# Mutations in a nanobody designed against DarT

The site on DarT, an ssDNA thymidine ADP-ribosyltransferase family protein from Microbacterium, posed a mixed chemical problem: a binder had to cover aromatic and proline rings while accommodating both positive and negative charges around them. All structures and binding outcomes described here came from computation rather than experiment.

Target sequence: MSDECRHGFEAGLCAICYPPKTPETSSAPRETASRTSTPRASTRASSRTSTARGSASVAKPVRVDQMRLYHVTHVRNLPSILAGGSILSDDLLHDDERSDAAQIMLSSAENRAARRRITIEDAAVSAYVPLFLSPDAAVWSSIRSRTPNVRISAEAARLAPNDFVMLVTSVASLRALDAEVVVADGDAAAGLTRFAADPVQADRMLARFALDADDAAQSAAEVLVRDELPLTALSMIGVASIQLREKVKRMLADAGLRTKVATYQPWFAPSA

Starting nanobody: EVQLVESGGGLVQAGGSLRLSCVASGITISDDEIAWYRQPPGNERDWVATIYKKKIFYADSVKGRFTVSRDNAKNTLYLQMNSLEPEDTATYYCWDFDADIWGQGTLVTVSS

Structure prediction before any mutation:
């Protein structure tokens, strides 16, 4: 029943619900100058060099390893995450030996099913822990704003945003772990999403996102970590309230962890 | 060297006003997500207010009394604090979320 959108397409295949995230969409508007052909033919270097990245990065050099990565989960998931010591991929969560079926899933069943069918290298997308490049990532922004989104589970859509926690790590932390990482330029369940598993290509893709020229592309992009993300890789945990901060701090202390927990209400308010 | 430096703290009577400054050097903060935090004596740092792009957010405890502004030409973030109460006594810090850098803090003491 809920396996297809109201436009009659399977999850992840509907261009209306899941618009193409490829550079082709971005470059198509720029080719309108070629429709006026004469300006294109006489184009000064500016039209072809207008994508030079110097204009936005003069004050802040791009440093891919300093990029923050974000994982959002409900506070009720923390006990099981702490007991295991890591955030687990969907595949590992459903291992019969774990029996941890009580977790609140942010993603819809349709999105999870699509991720099981998409293979990167020798593993399904569902074998990776997804991280976002921004606290304003499209999925989380939809939950914060109560906006319908076919990628979100019905349960997560009804839960209070202030009961979620933001787990923060970095590209540098993943590299220090020698983690197997794949970068996706959009929803990893969407059919047109491109993946960079090669470290050089991954670095190039991340560098493009570090530039502020295209915020829309960042909102759907993902960094996928194979199997698990250890809690020791987190630099901080953000929460919406002092009460939740104290609760999470106690949970961490009981698990022998000293990860910084900070209140930061803007990450949980309706998105800009 | 990249740093944030807070100033403008001091002793003030309840009902008074102070304006705090956070001056950035070594980075440009004009588009950064930057927040004010405060640490009351014997307590942890609490979020006070944030400016990010065109949006400004305030903690409920300060809404209507505190105003954040940013002067991009001076690379400075301000916190105007009005109608101060003894509960506002704290060391005030600015935090640049994008750079993950804190200032050293400036002490505000509100006497009853």
């Amino acid at each position: 029943m809920s396996d297809e959108c109201r436009h009659g397409f399977e999850a992840g295949l509907c261009a209306i619900c899941y618009p193409p995230k490829t550079p082709e969409t971005s470059s198509a508007p720029r080719e309108t100058a070629s429709r006026t052909s004469t300006p294109r033919a006489s184009t000064r270097a500016s039209s072809r060099t207008s994508t030079a990245r110097g204009s936005a990065s003069v004050a802040k050099p791009v440093r891919v390893d300093q990029m923050r990565l974000y994982h959002v989960t409900h506070v009720r998931n923390l006990p099981s995450i702490l007991a295991g010591g890591s955030i687990l991929s969907d595949d590992l969560l459903h291992d019969d030996e774990r029996s941890d079926a009580a977790q609140i899933m942010l993603s819809s069943a349709e999105n999870r099913a699509a991720r099981r069918r998409i293979t990167i290298e020798d593993a399904a997308v569902s074998a990776y822990v997804p991280l976002f490049l921004s606290p304003d990532a499209a999925v989380w922004s939809s939950i914060r704003s109560r906006t319908p989104n076919v990628r979100i589970s019905a349960e997560a859509a009804r839960l209070a945003p202030n009961d979620f926690v933001m787990l923060v790590t970095s590209v540098a932390s993943l590299r220090a772990l020698d983690a197997e990482v794949v970068v996706a330029d959009g929803d990893a369940a969407a059919g047109l999403t491109r993946f960079a598993a090669d470290p050089v290509q991954a670095d190039r893709m991340l560098a493009r996102f570090a530039l502020d020229a295209d915020d829309a592309a960042q909102s759907a992009a993902e960094v996928l970590v194979r199997d698990e993300l250890p809690l020791t890789a987190l630099s901080m945990i953000g929460v919406a309230s002092i009460q939740l901060r104290e609760k999470v701090k106690r949970m961490l202390a009981d698990a022998g962890l000293r990860t910084k927990v900070a209140t930061y209400q803007p990450w949980f308010a309706p998105s800009a | 060297e990249v740093q944030l430096v807070e100033s403008g703290g001091g002793l003030v009577q309840a009902g008074g006003s102070l304006r705090l400054s956070c001056v950035a050097s070594g980075i440009t903060i004009s588009d950064d997500e930057i927040a004010w935090y405060r640490q009351p004596p014997g307590n942890e740092r609490d979020w006070v207010a944030t400016i990010y792009k065109k949006k400004i957010f305030y903690a409920d405890s300060v809404k209507g009394r505190f105003t954040v502004s940013r002067d991009n030409a001076k690379n400075t973030l301000y916190l105007q604090m009005n109608s101060l109460e003894p509960e506002d006594t704290a060391t005030y810090y600015c935090w640049d979320f994008d750079a993950d850098i804190w200032g050293q803090g400036t002490l505000v003491t509100v006497s009853s």

Numbering is sequential along each chain and follows no antibody scheme. Initially, binder E33, Y37, W47, T50 and W95 surrounded target Y264, while binder F97 lay against target R68, Y70 and W267. Each candidate was made from, and compared with, the best design so far, termed the parent sequence. All mutations were in the binder.

## I56E+D98N

I56 in CDR2 had no steady target contact, and D98 in CDR3 grazed target K60. The variant's predicted grip was tighter than before, and it became the parent sequence. E56 remained unengaged and N98 brushed target R68, but the pose shifted, pairing binder K53 with target D136 and binder Y52 with target P266. The benefit may therefore have been indirect.

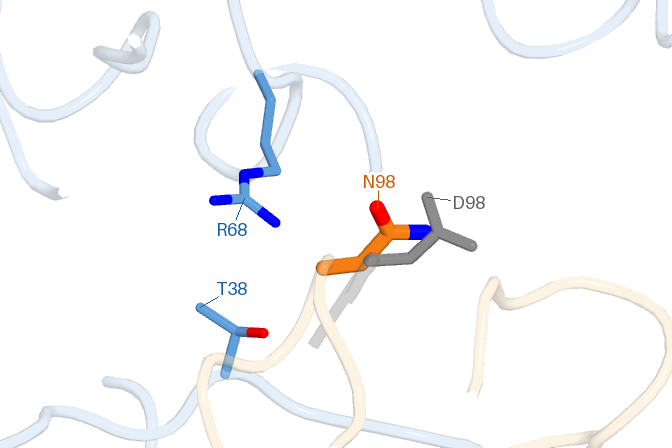
D98N is shown near target T38 and R68, with the old binder overlaid on the new pose (old side chain gray, new orange, target residues blue). These views use one predicted model apiece and draw its polar contacts as dashes; only those that persist from model to model count as bonds in the text.

## A59P+N98Y

A59 in CDR2 was unengaged, while N98 lightly touched target R68. In the model, this mutant looked like a step backward. P59 grazed target Q265, and Y98 formed a backbone hydrogen bond with target R68. Proline's rigidity or tyrosine's bulk may have outweighed that bond.

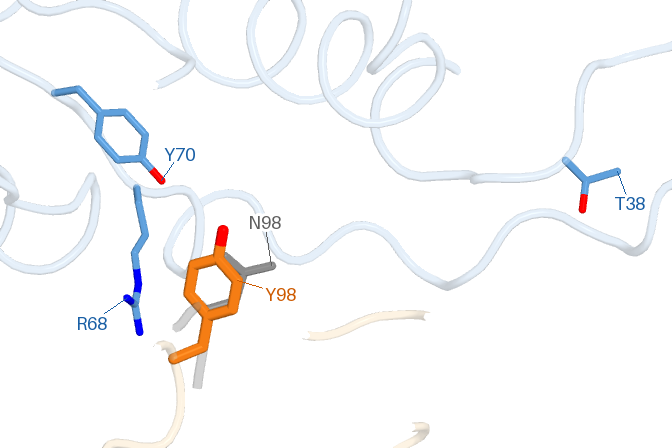
N98Y is shown with target T38, R68 and Y70.

## I34G+K53R

I34 in CDR1 made no lasting contact, whereas K53 in CDR2 formed salt bridges with target D136 and D215. Predicted binding dropped sharply. R53 kept only the bridge to D136, and binder E33 lost its hydrogen bond to target Y264. Glycine may also have loosened the fold beneath CDR1.

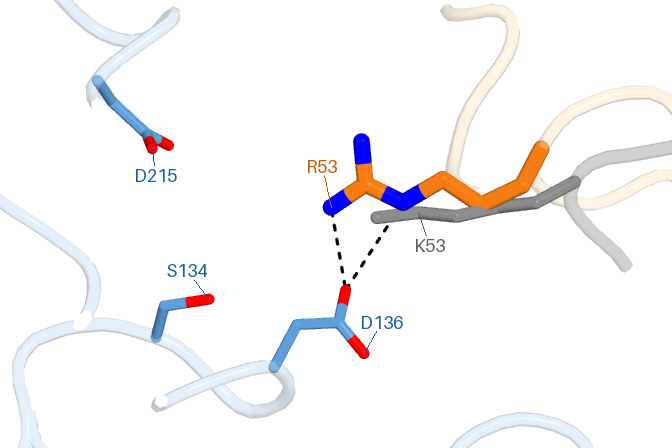
K53R is shown with target S134, D136 and D215.

## I27Q+K53N+D100S

I27 in CDR1 and D100 in CDR3 lacked steady partners, while K53 bridged target D136 and D215. The modelled grip was about as tight as before, and the parent sequence was retained. N53 hydrogen-bonded to target D136, and binder T50 to target Y264, perhaps offsetting the lost salt bridges.

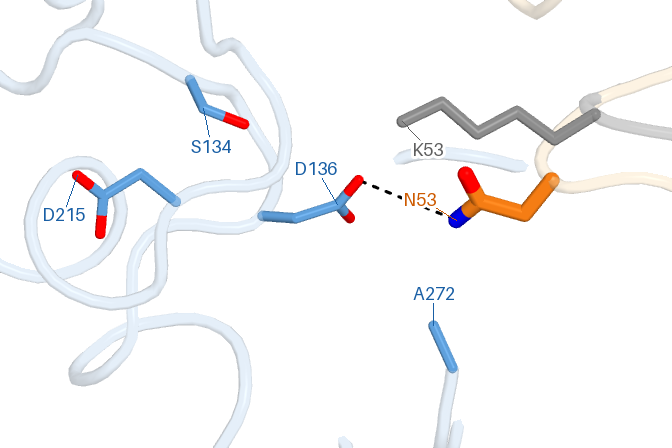
K53N is shown with target S134, D136, D215 and A272.

## S30D+D32F

Neither CDR1 residue steadily contacted the target in the parent sequence. The mutant looked essentially neutral in the prediction and was not kept. Neither the new acid nor the new ring found a partner, which probably explained the result.

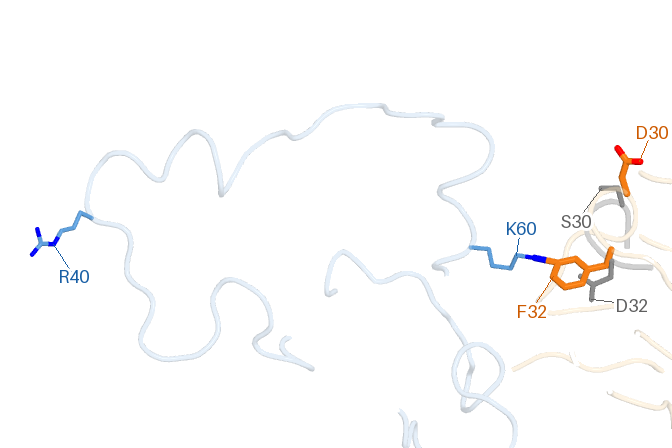
D32F and S30D are shown with target R40 and K60.

## G26Y+T50I

G26 in CDR1 was unengaged, and T50 in CDR2 rested against target Y264. Computed binding held steady, leaving the parent sequence in place. I50 reached both Y264 and target P266, but binder E33 lost its hydrogen bond and binder D46 its salt bridge to target R245. Added nonpolar contact apparently balanced these losses.

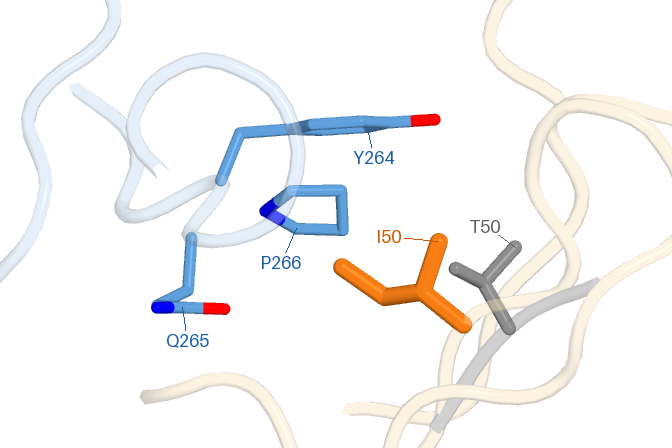
T50I is shown with target Y264, Q265 and P266.

## I29L+Y52R

I29 in CDR1 had no stable partner; Y52 in CDR2 hydrogen-bonded to target D136 and lay against target P266. The predicted grip tightened, and both mutations entered the parent sequence. L29 remained unengaged, while R52 formed a salt bridge with D136. That pairing plausibly outweighed repulsion from nearby target R144.

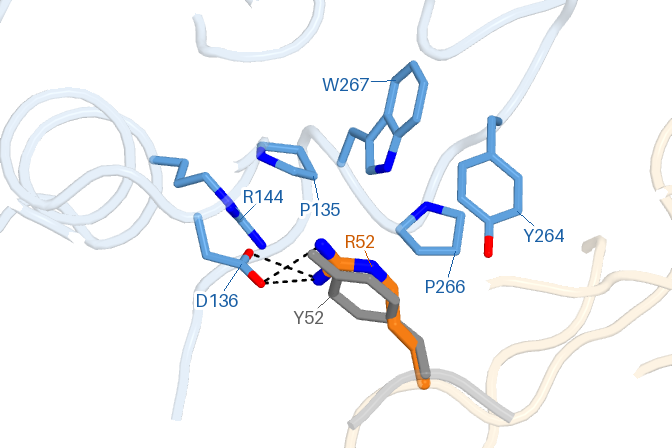
Y52R is shown with target D136, R144 and P266.

## G26R+K53A

G26 now grazed target K60, and K53 paired with target D136. This mutant looked like a large step backward in the model. Neither new residue held a contact, and binder W95 left target K260. Unlike the earlier asparagine, alanine offered the target's aspartate no polar partner, a possible cost, although replacing the flexible glycine could also have contributed.

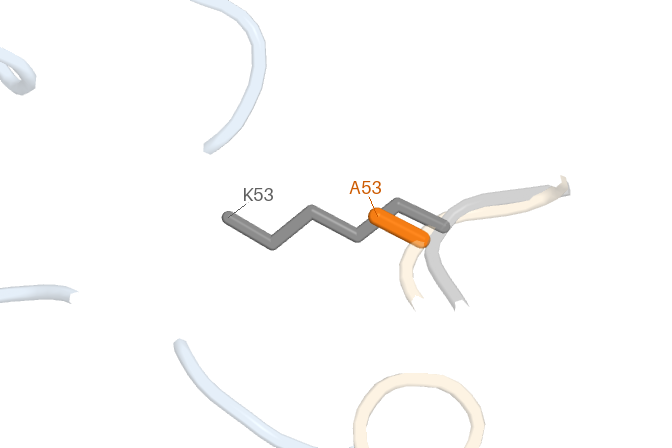
K53A is shown with the old binder overlaid on the new pose and no target residue near enough to draw.

## I34L+R52Y

I34 lacked a target partner, and R52 bridged to target D136. Modelled binding dropped. L34 made no steady contact, while the restored Y52 hydrogen-bonded to D136 and met target P266 and W267. Either the lost salt bridge or altered packing within the nanobody could have been responsible.

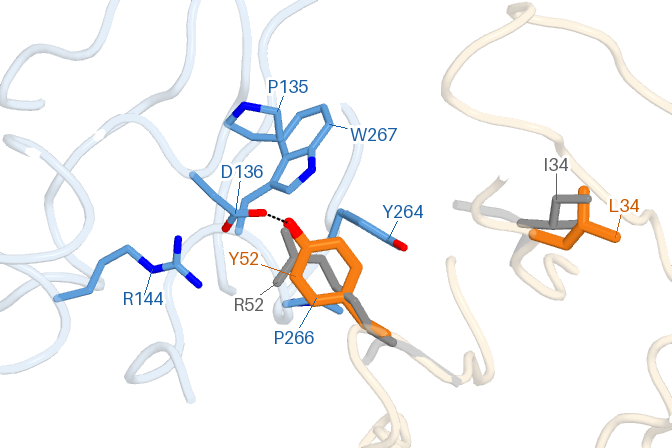
R52Y and I34L are shown with target D136, R144, P266 and W267, the old binder overlaid on the new pose.

## I34L+R52Y+F97L

This candidate repeated the preceding pair and also replaced F97 in CDR3, which contacted target Y264 and W267 and made a backbone hydrogen bond with target R68. Its predicted grip roughly matched that of the parent sequence, which was retained. L97 preserved those contacts, although binder E33 disengaged from Y264. Comparison with the preceding candidate suggested that F97L recovered the deficit, perhaps because leucine fitted more easily against the target's rings.

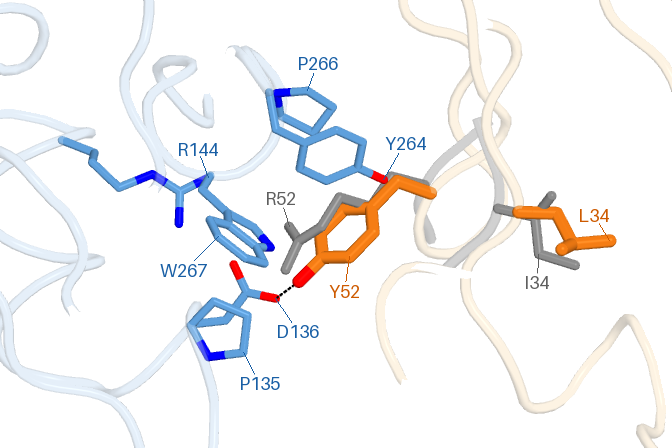
R52Y and I34L are shown with target D136, Y264 and P266.

## T28Q+A35W

In CDR1, T28 was unengaged and A35 just reached target Y264. The mutant looked far worse computationally. It could not be placed reliably on the target, so its contacts were unknown. Tryptophan may have been too large for the space beside Y264.

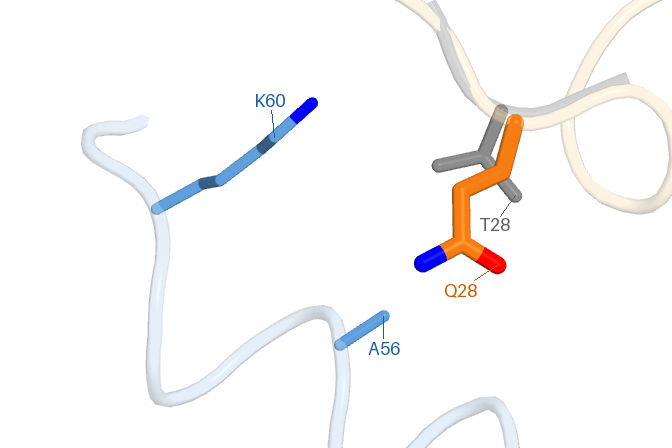
T28Q is shown with target A56 and K60, the variant overlaid on the earlier pose.

## R52Y+F57K+N98D

R52 bridged to target D136, F57 in CDR2 covered target P266 and A269, and N98 brushed target R68 and Y70. Predicted binding fell steeply. In a different pose, D98 formed a salt bridge with R68, but Y52 had no partner. K57 still touched P266 yet sat near target R144, making charge repulsion one possible cause.

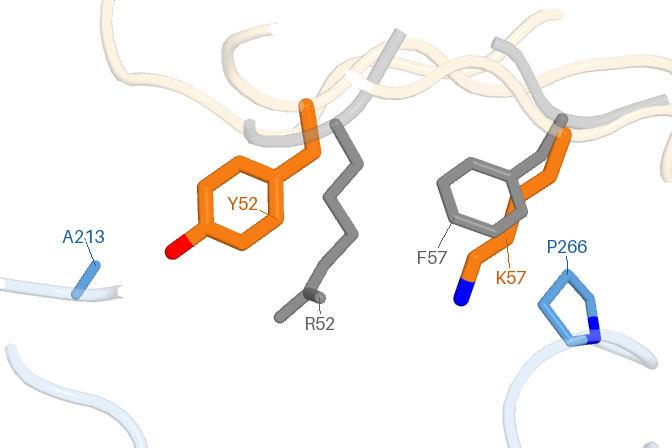
R52Y and F57K are shown with target A213 and P266, the old binder overlaid on the new pose.

## E33W+R52H

E33 in CDR1 lay against target Y264 and hydrogen-bonded to it, while R52 paired with target D136. The computed grip was much looser than before, and no dependable pose emerged. Tryptophan may have crowded Y264, and a mostly neutral histidine would be a poor substitute in a salt bridge.

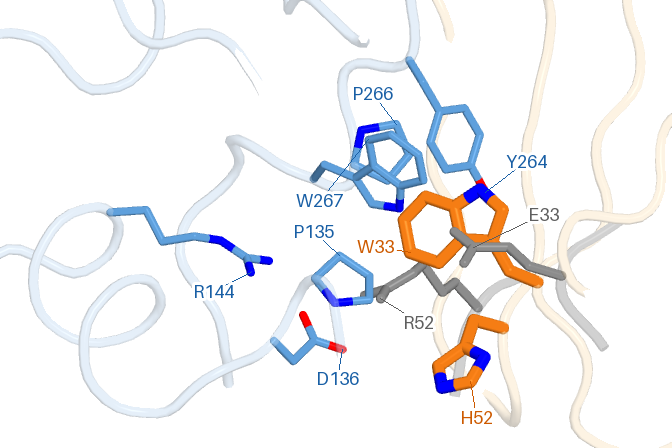
E33W and R52H are shown with target D136, R144 and Y264, the variant overlaid on the earlier pose.

## F97H+D100S

F97 engaged target R68, Y264 and W267, and D100 now formed a salt bridge with target K260. The prediction marked this mutant as a major setback. The binder adopted another pose, with H97 only grazing target P135 and S100 unengaged. Lost hydrophobic contact was a likely cause, but D100S was not excluded, since its earlier, tolerated appearance had broken no salt bridge at that position.

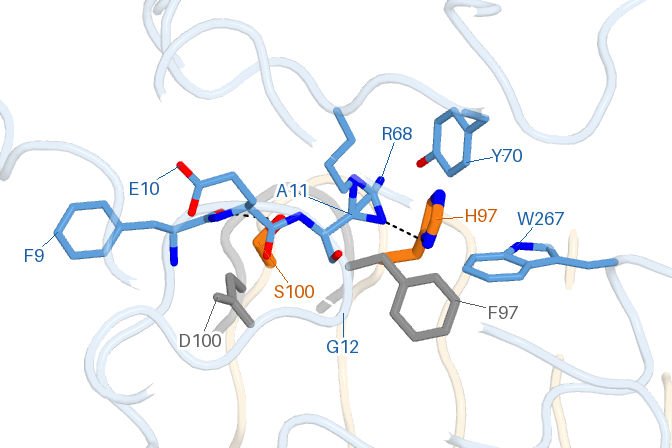
F97H and D100S are shown with target R68, Y70 and W267, the old binder overlaid on the new pose.

## R52Q+F97K

R52 paired with target D136, and F97 rested against target Y264 and W267. Binding dropped, according to the model. The nanobody docked differently, with Q52 brushing target P266 and K97 bridging to D136. The charged lysine was presumably ill suited to the aromatic patch it left.

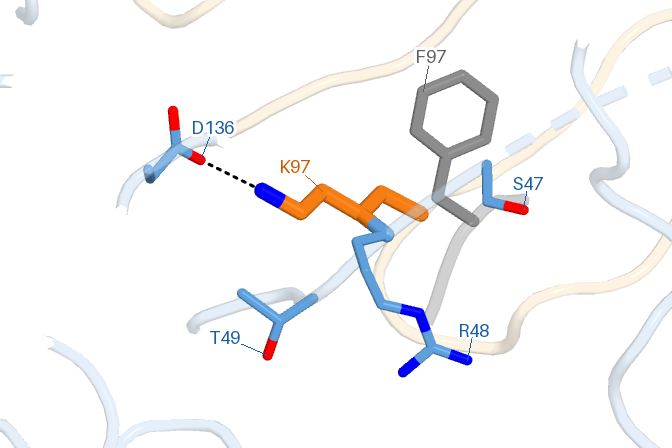
F97K is shown with target S47, R48, T49 and D136, the old binder overlaid on the new pose.

## R52Y+F57Q+F97L

R52 bridged to target D136, F57 covered target P266 and A269, and F97 engaged target R68, Y264 and W267. The predicted grip was tighter, and this candidate became the parent sequence. In a new pose, Y52 was unengaged, Q57 lay against P266, and L97 kept the phenylalanine's contacts. Leucine probably helped again, and neutral glutamine would avoid the repulsion suspected for K57, but the individual contributions were not separated.

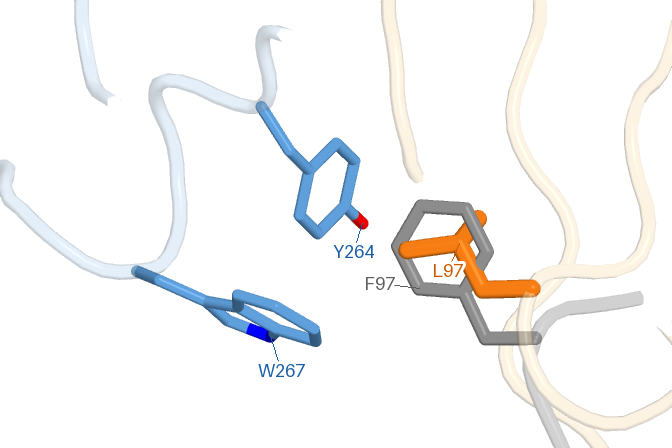
F97L is shown with target Y264 and W267.

## E33K+D100G

E33 hydrogen-bonded to target Y264, and D100 formed a salt bridge with target K260. In the model this mutant looked like a large step backward, and its placement was uncertain. Removing two acids and adding a lysine probably suited this largely basic surface poorly.

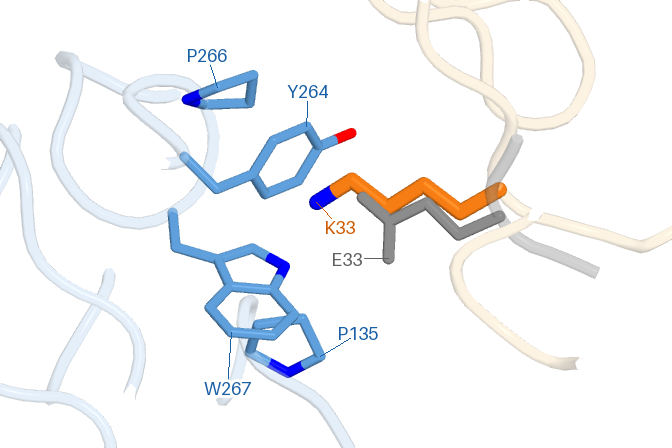
E33K is shown with target P135, Y264, P266 and W267, the variant overlaid on the earlier pose.

## I29L+I56E+F57Q+F97L+D98N

The best design was the R52Y+F57Q+F97L candidate, which carried five net mutations because position 52 had returned to tyrosine. Its predicted binding was far better than that of the starting nanobody, and its interface was modelled with confidence.

Final sequence: EVQLVESGGGLVQAGGSLRLSCVASGITLSDDEIAWYRQPPGNERDWVATIYKKKEQYADSVKGRFTVSRDNAKNTLYLQMNSLEPEDTATYYCWDLNADIWGQGTLVTVSS

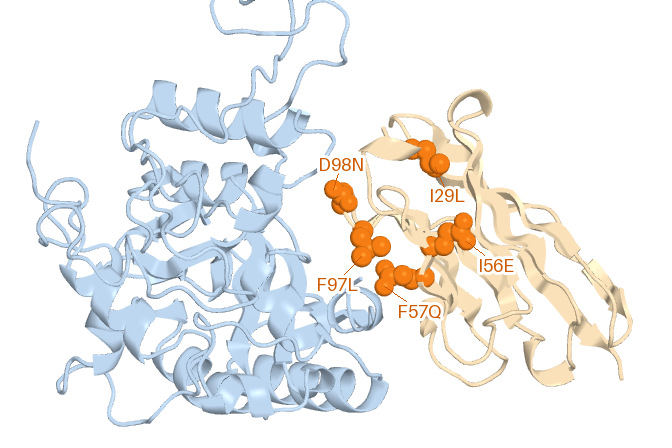
The final complex is shown with the target pale blue, the binder pale orange and side chains differing from the start as orange spheres.

The predictions favored a binder centered on target Y264 through W267. Binder Y37 and W47 supplied aromatic packing, E33 and T50 hydrogen-bonded to Y264, and an uncharged residue at 57 covered P266. Binder position 97 fared best when hydrophobic, with leucine ahead of phenylalanine in the one direct comparison. Around this core, binder D31, E44, K53 and D100 met opposite charges at target K60, R245, D215 and K260, respectively.

The predictions disfavored candidates carrying tryptophan at binder position 33 or 35, lysine at 33, 57 or 97, histidine at 97, glycine at 34 or alanine at 53, although each came with other mutations. Overall, they favored close nonpolar packing against the target's rings without added bulk, and complementary charges at the rim.